Interviewer: The starting design is an antibody Fv against an archaeal Jab1/MPN domain protein, proteasome lid subunit RPN8/RPN11.

The target sequence is: MNKNIEIEKGTLEFILEIGKSAYPKEMVGLLTTKDKVISDVILVPGTFTSEVNAIMRLDMLPVGMNVIGSVHSHPSGNTRPSEADKQMFSKNGKIHIITGSPFKWGDWSFYDKQAKEISLKVVEGDEDDTWSEEIKWLKENIEE

The starting design is: VH: QITLKESGPTLVKPTQTLTLTCTVSGFSLTSKAVHWIRQPPGKALEWLGVIGSSDNKFYNAAFMSRLTITKDNSKNQVVLTMNNMDPVDTATYYCARELGKRSGFDYWGQGTLVTVSS VL: DIQMTQSPSSLSASVGDRVTITCKASQDIFRYLAWYQQKPGKAPKLLIYDAKTRYTGVPDRFSGSGYGTDFTFTISSLQPEDIATYFCQQSLGLPLTFGQGTKLEIK

Modelled complex:
Amino acid sequence: MNKNIEIEKGTLEFILEIGKSAYPKEMVGLLTTKDKVISDVILVPGTFTSEVNAIMRLDMLPVGMNVIGSVHSHPSGNTRPSEADKQMFSKNGKIHIITGSPFKWGDWSFYDKQAKEISLKVVEGDEDDTWSEEIKWLKENIEE
Amino acid sequence: QITLKESGPTLVKPTQTLTLTCTVSGFSLTSKAVHWIRQPPGKALEWLGVIGSSDNKFYNAAFMSRLTITKDNSKNQVVLTMNNMDPVDTATYYCARELGKRSGFDYWGQGTLVTVSS
Amino acid sequence: DIQMTQSPSSLSASVGDRVTITCKASQDIFRYLAWYQQKPGKAPKLLIYDAKTRYTGVPDRFSGSGYGTDFTFTISSLQPEDIATYFCQQSLGLPLTFGQGTKLEIK
């Protein structure tokens, strides 16, 4: 098995829920890691190419930066990169995720810097990952 | 005891650059993000930007062209620089510490009123 | 940007009354909503985060509820010291955005 970056299941679930919530608008975010595992998303405004390029360039290699790449949605449901996406990928980050309508489990594709489709190992996070914690909160606070 | 305090000029002329310093105590800038937020008189709070514990910087797009946030961890200082001030930028400026991921701001500075006028 | 629409803009109530303030988000923000109290000339004070969790030291009469787009803040028995402006804040996405506030007066 290749030793690639891993992603927490809860983070993928959260990405899908954000994409669904933003639809028909594009969602855009930055992927952050914890111990080389993608564990969170920072939501940012704007379209993918303009806002991600600006944010990724402002402080390209800040000390202690744990942003590894980007995520955005295609409301069309096509998770293949556009030519603009490929150009952004080549200039920014190491790992990129495209998700799409209807935002069900598996409605994503992972890409490297060269826009080649890759596989990431999906791992269980601890109890406090973003989406698992959200479901637990709902059960404890909304549904008795 | 956790505190934040804004310091800097209270009167600025149009087109000038505003520089405000937030001095923090009781926590490390390597452990918590610090945000800049302003409140025009009688209006809602406006989020300006954040500098994270890992030095990540994010700005409100409405101000991005004239806004810079920096910090010095050893001096416990976060600095806001805002170019080309206009009378509509008259507001009370706050620095605030986030409680945690997506959990709001648990500690705020007292705020400093910055008036922009000829 | 995620817009926060708060109502009412002002209200007047008597000591001991139950007060309710609402906040509506322009998109699903899940539980990521905070409530603040701000007295004239003072910085905001955090009362509620995660829609419903009281911040340390906040009296039991303050509570929050809601999920998704519709949120409610309640003072169960209004006290004289509760004169302030109250507002919500979404903390899901950047830029962070605030409601316009509800000015609470006691009669």

How does the antibody sit?

Designer: All structures here are models, so every effect on binding is a prediction, not a measurement. With each chain numbered sequentially, light-chain F30, R31 and Y32 lie against target helices carrying F14, I18, E134 and W137. Heavy-chain F58 and light-chain L92 and L94 cover a hydrophobic strand at target I42 and L43, while heavy-chain K101 and R102 pair with target D40.

Interviewer: What does heavy-chain R102F do in the first round?

Designer: Predicted affinity falls sharply. In CDR-H3, the arginine rests on target F14, forms a salt bridge with D40 and hydrogen-bonds to the V41 backbone. Phenylalanine can make neither polar interaction, which may be why the variant has no reliable pose. The starting design remains the current lead.

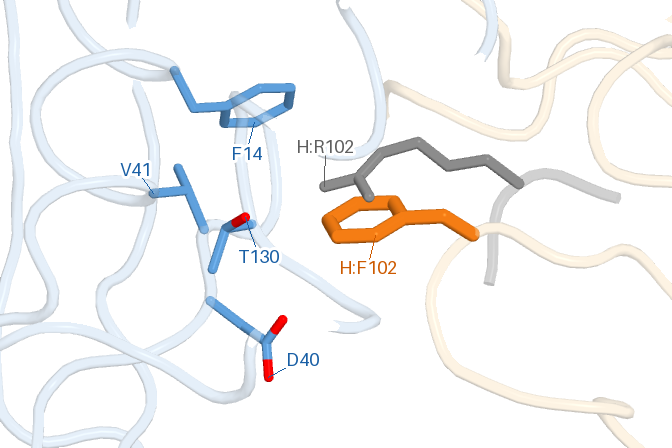
Heavy-chain R102F near target F14, D40 and V41, with the old side chain gray, the new one orange and target residues blue. Dashes in these pictures mark polar contacts in a single prediction; a bond that most other predictions lack is treated as absent in the text.

Interviewer: What about heavy-chain A33S/light-chain F30I?

Designer: The pair is predicted to be highly deleterious and is dropped. Heavy-chain A33, in CDR-H1, has no consistent target contact, whereas light-chain F30, in CDR-L1, touches target F14, E17, I18 and E134. Altered packing there is a plausible cause, but the variant's placement is uncertain and this round cannot separate the mutations.

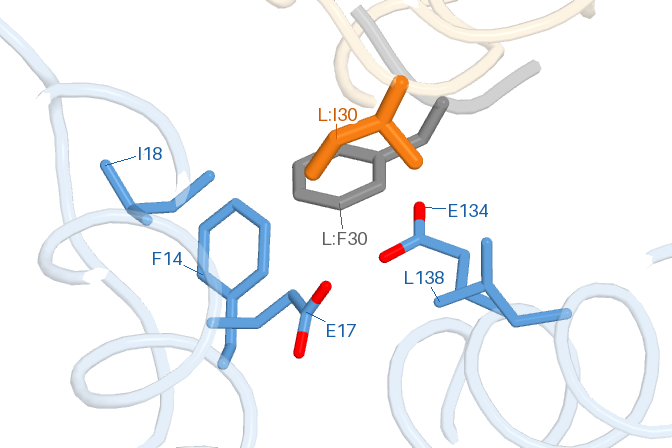
Light-chain F30I beside target F14, E17, I18 and E134.

Interviewer: And light-chain F30Y?

Designer: The predicted effect is negative, so phenylalanine stays. Tyrosine keeps the ring but adds a hydroxyl, which may be awkward to bury near target F14 and I18. There is no dependable pose to check that against.

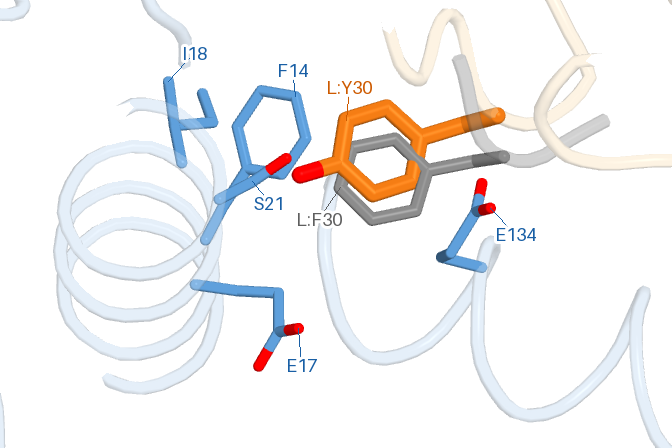
Light-chain F30Y among target F14, I18, S21 and E134.

Interviewer: How does light-chain R31S fare?

Designer: It is predicted to be very damaging and is set aside. This CDR-L1 arginine lies along target E133, E134 and W137, forming a salt bridge with E134. The variant cannot be placed reliably, but serine presumably lacks both the reach and the charge for that acidic helix.

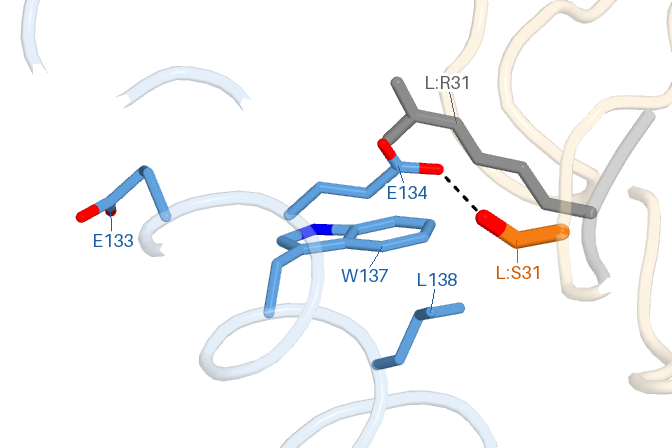
Light-chain R31S facing target E133, E134 and W137.

Interviewer: What happens with light-chain Y32A/K52S?

Designer: Together they are predicted to be neutral, and the current lead stands. Light-chain Y32 touches target F14 and hydrogen-bonds to E134, while light-chain K52, in CDR-L2, hydrogen-bonds to target N141. Neither smaller replacement holds a contact. The pose shifts and light-chain L92 reaches target F14, perhaps offsetting the losses.

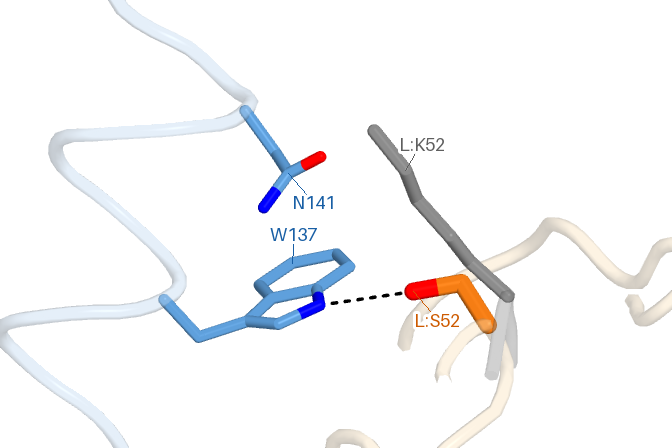
Light-chain K52S near target W137 and N141.

Interviewer: And light-chain F30I alone?

Designer: Predicted affinity falls steeply, so it is not kept. This mutation suffices for a large loss without heavy-chain A33S. No trustworthy pose emerges, but in the starting arrangement, branched isoleucine may be unable to reproduce the ring's fit against target F14 and I18.

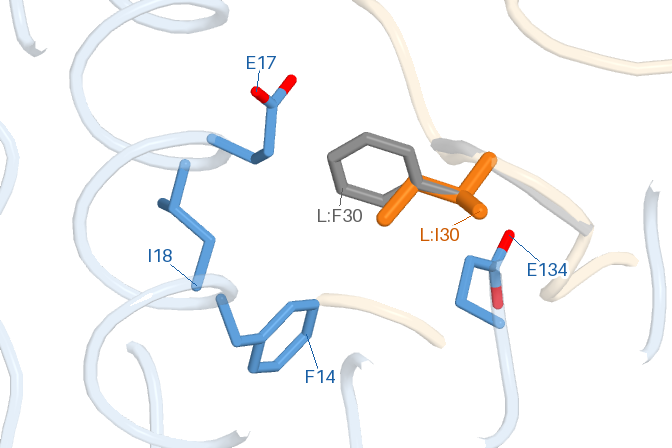
Light-chain F30I laid onto the starting pose, with target F14, E17, I18 and E134.

Interviewer: What comes of light-chain K52Y/L92Y?

Designer: The predicted effect is strongly negative, and neither is adopted. The lysine contacts target N141, and the CDR-L3 leucine sits against target L43. Bulky rings might crowd these sites, but with no clear pose and both changed together, the cause stays open.

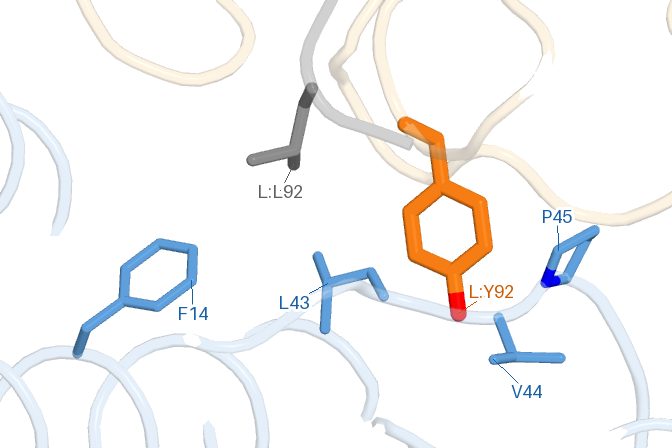
Light-chain L92Y beside target F14, L43, V44 and P45.

Interviewer: How about heavy-chain F58Y/light-chain L94T?

Designer: That is predicted to be deleterious, leaving the current lead unchanged. Heavy-chain F58, in CDR-H2, covers target L30, I42 and I55, and light-chain L94, in CDR-L3, also meets target I42. Both replacements bring hydroxyls to a hydrophobic patch, a likely mismatch, although their own contacts are unresolved.

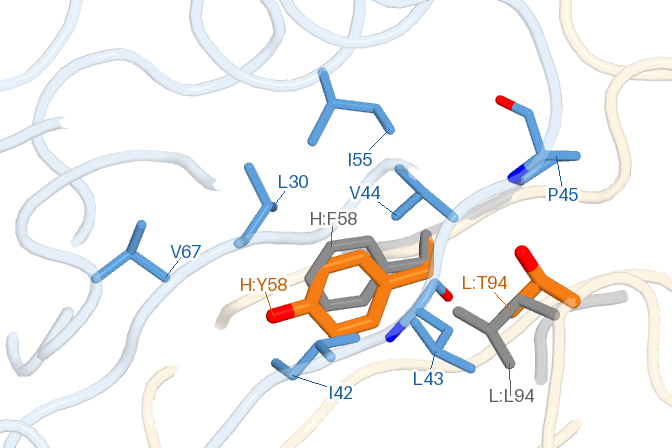
Heavy-chain F58Y/light-chain L94T overlaid on the starting pose, around target L30, I42, L43 and I55.

Interviewer: What does light-chain G93F do?

Designer: Predicted affinity rises, and this variant becomes the current lead. The CDR-L3 glycine only grazes target L43, whereas phenylalanine spreads across L43, V44 and P45, probably burying nonpolar surface that was underused.

The antibody also shifts. Heavy-chain Y59 meets target P62, light-chain F30 trades target F14 for S21, and light-chain K52 lets go of target N141.

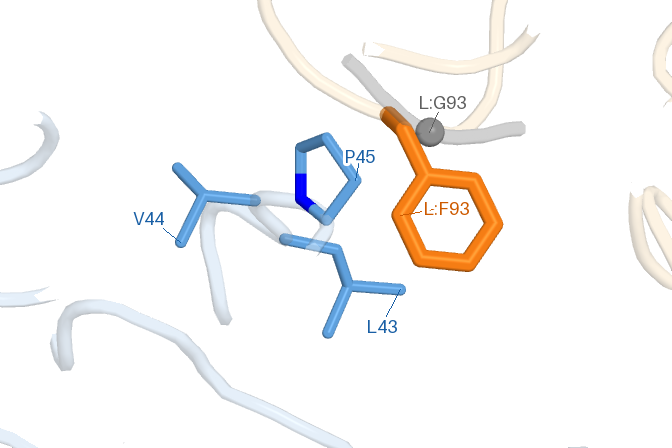
Light-chain G93F with target L43, V44 and P45.

Interviewer: On that background, what about light-chain D28N/K52S?

Designer: Predicted affinity falls, so both are left behind. Light-chain position 28, in CDR-L1, hydrogen-bonds to target S21 with either residue, and position 52 has no stable contact before or after. These local contacts do not explain the result. The pose moves and heavy-chain R102 loses its packing against target F14, which may contribute.

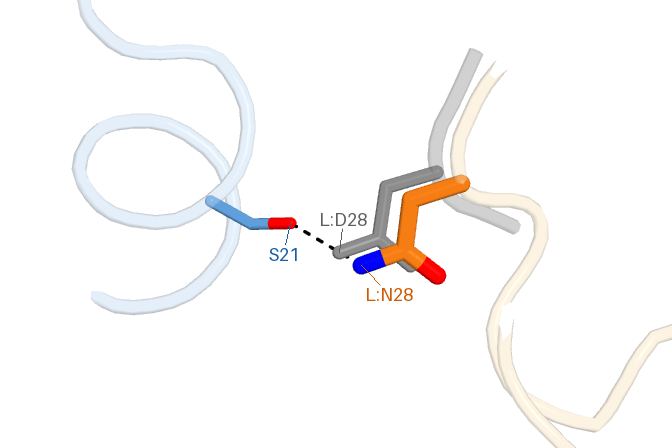
Light-chain D28N next to target S21.

Interviewer: And heavy-chain S54L/F58W?

Designer: This CDR-H2 pair is predicted to be severely damaging and is discarded. In the current lead, heavy-chain S54 has no persistent contact, while heavy-chain F58 nestles against target I42 and M65. Tryptophan may be too large there, but the variant's pose is uncertain and the leucine could also be responsible.

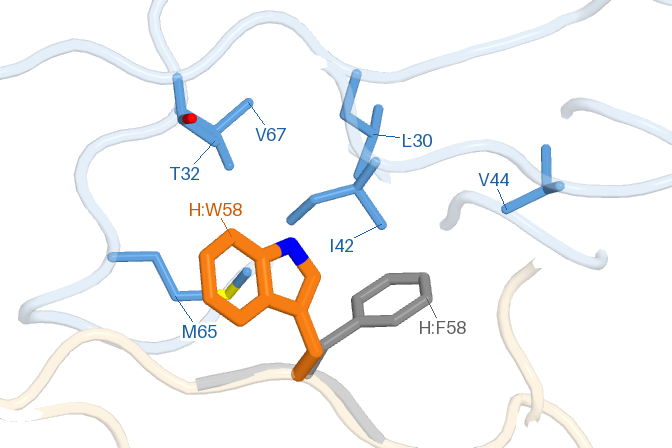
Heavy-chain F58W laid onto the earlier design's pose, near target L30, I42, M65 and V67.

Interviewer: How does heavy-chain K57E/light-chain F93L turn out?

Designer: Predicted affinity falls a long way, and the current lead holds. Heavy-chain K57, in CDR-H2, hydrogen-bonds to the backbone of target V63, and glutamate reverses its charge. Leucine may cover target L43, V44 and P45 less fully than the ring does. Either could matter, and no reliable pose distinguishes them.

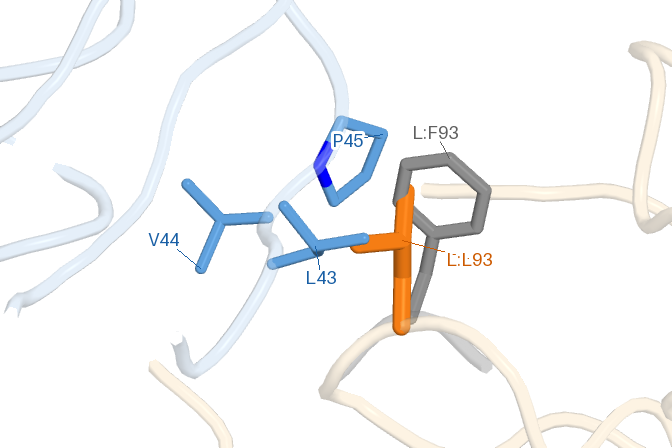
Light-chain F93L superimposed on the earlier design's pose, with target L43, V44 and P45.

Interviewer: What about heavy-chain Y59M/light-chain F30I?

Designer: The pair is predicted to be strongly beneficial, and both join light-chain G93F in the current lead. In CDR-H2, the tyrosine's contact with target P62 gives way to methionine just brushing target M60. Light-chain F30 touches target I18, S21 and E134, whereas isoleucine touches S21 and W137. As the pose shifts, heavy-chain F58 leaves target M65 and heavy-chain R102 gains a salt bridge with target E134.

Light-chain F30I is predicted to be very damaging in the starting design, so context evidently matters. With light-chain F93 and heavy-chain M59 present, the smaller residue may let the arginine reach target E134, though neither new mutation can take the credit alone.

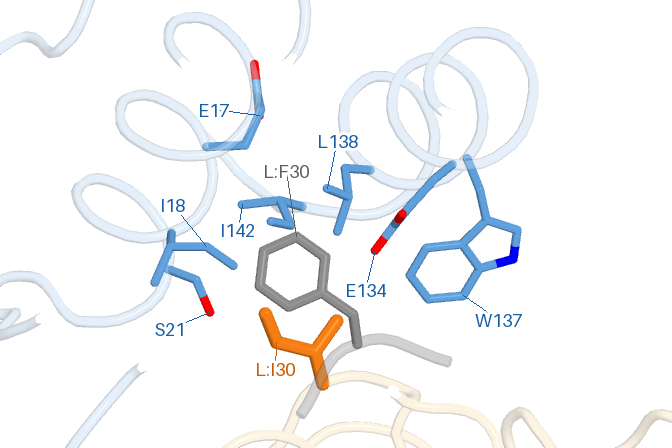
Light-chain F30I amid target I18, S21, E134 and W137.

Interviewer: What is the effect of light-chain L94V?

Designer: It is predicted to be advantageous and is carried forward. Both residues lean on target I42 and share a backbone-to-backbone hydrogen bond with target L43, so the contacts do not account for the gain. Valine's preference for extended backbones might steady that pairing.

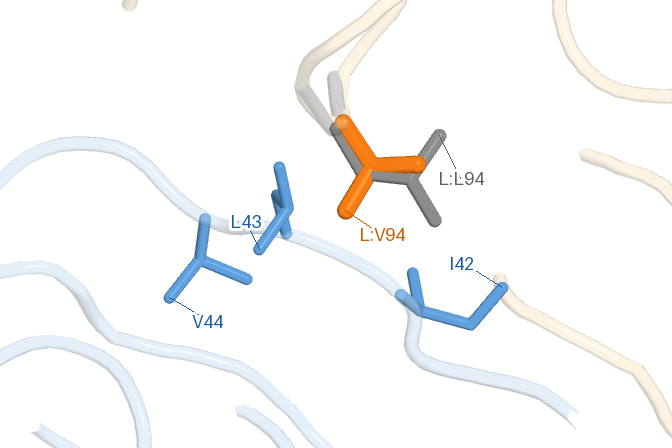
Light-chain L94V alongside target I42, L43 and V44.

Interviewer: And light-chain V94Y?

Designer: The predicted effect is heavily negative, so valine stays. Tyrosine preserves the backbone bond to target L43 but loses the contact with I42. Taken with leucine and valine, this suggests that the site suits a compact aliphatic side chain.

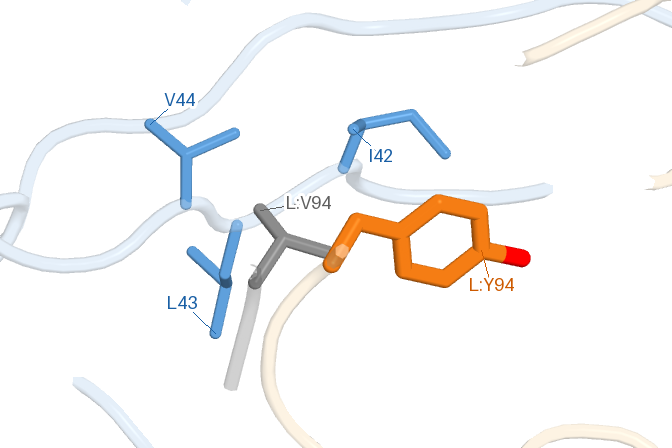
Light-chain V94Y with target I42, L43 and V44.

Interviewer: Which design is best overall?

Designer: The one carrying heavy-chain Y59M and light-chain F30I/G93F/L94V. Its predicted affinity is far above that of the start, and its interface is modeled with confidence.

Its sequence is: VH: QITLKESGPTLVKPTQTLTLTCTVSGFSLTSKAVHWIRQPPGKALEWLGVIGSSDNKFMNAAFMSRLTITKDNSKNQVVLTMNNMDPVDTATYYCARELGKRSGFDYWGQGTLVTVSS VL: DIQMTQSPSSLSASVGDRVTITCKASQDIIRYLAWYQQKPGKAPKLLIYDAKTRYTGVPDRFSGSGYGTDFTFTISSLQPEDIATYFCQQSLFVPLTFGQGTKLEIK

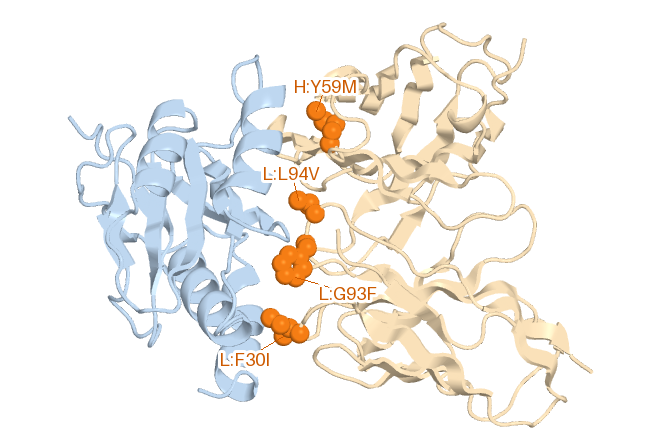
The whole final complex, with the target pale blue, the antibody pale orange and side chains that differ from the start as orange spheres.

Interviewer: So what does this target want from a binder?

Designer: The predictions favor hydrophobic cover from target I42 to P45: phenylalanine at light-chain 93, flanked by leucine at 92 and compact valine at 94, with heavy-chain F58 alongside. They also favor positive charges facing the acidic residues, with heavy-chain K101 and R102 at target D40, that same arginine at target E134, and light-chain R31 at target E133. Light-chain 30 suits a nonpolar residue whose best shape depends on context, with isoleucine favored here only alongside light-chain F93 and heavy-chain M59.

They disfavor removing either arginine or placing tyrosine at light-chain 30 or 94. Less certainly, since the evidence comes from paired mutations, they also argue against extra bulk or polarity at heavy-chain 58 and light-chain 92, and against shrinking light-chain F93.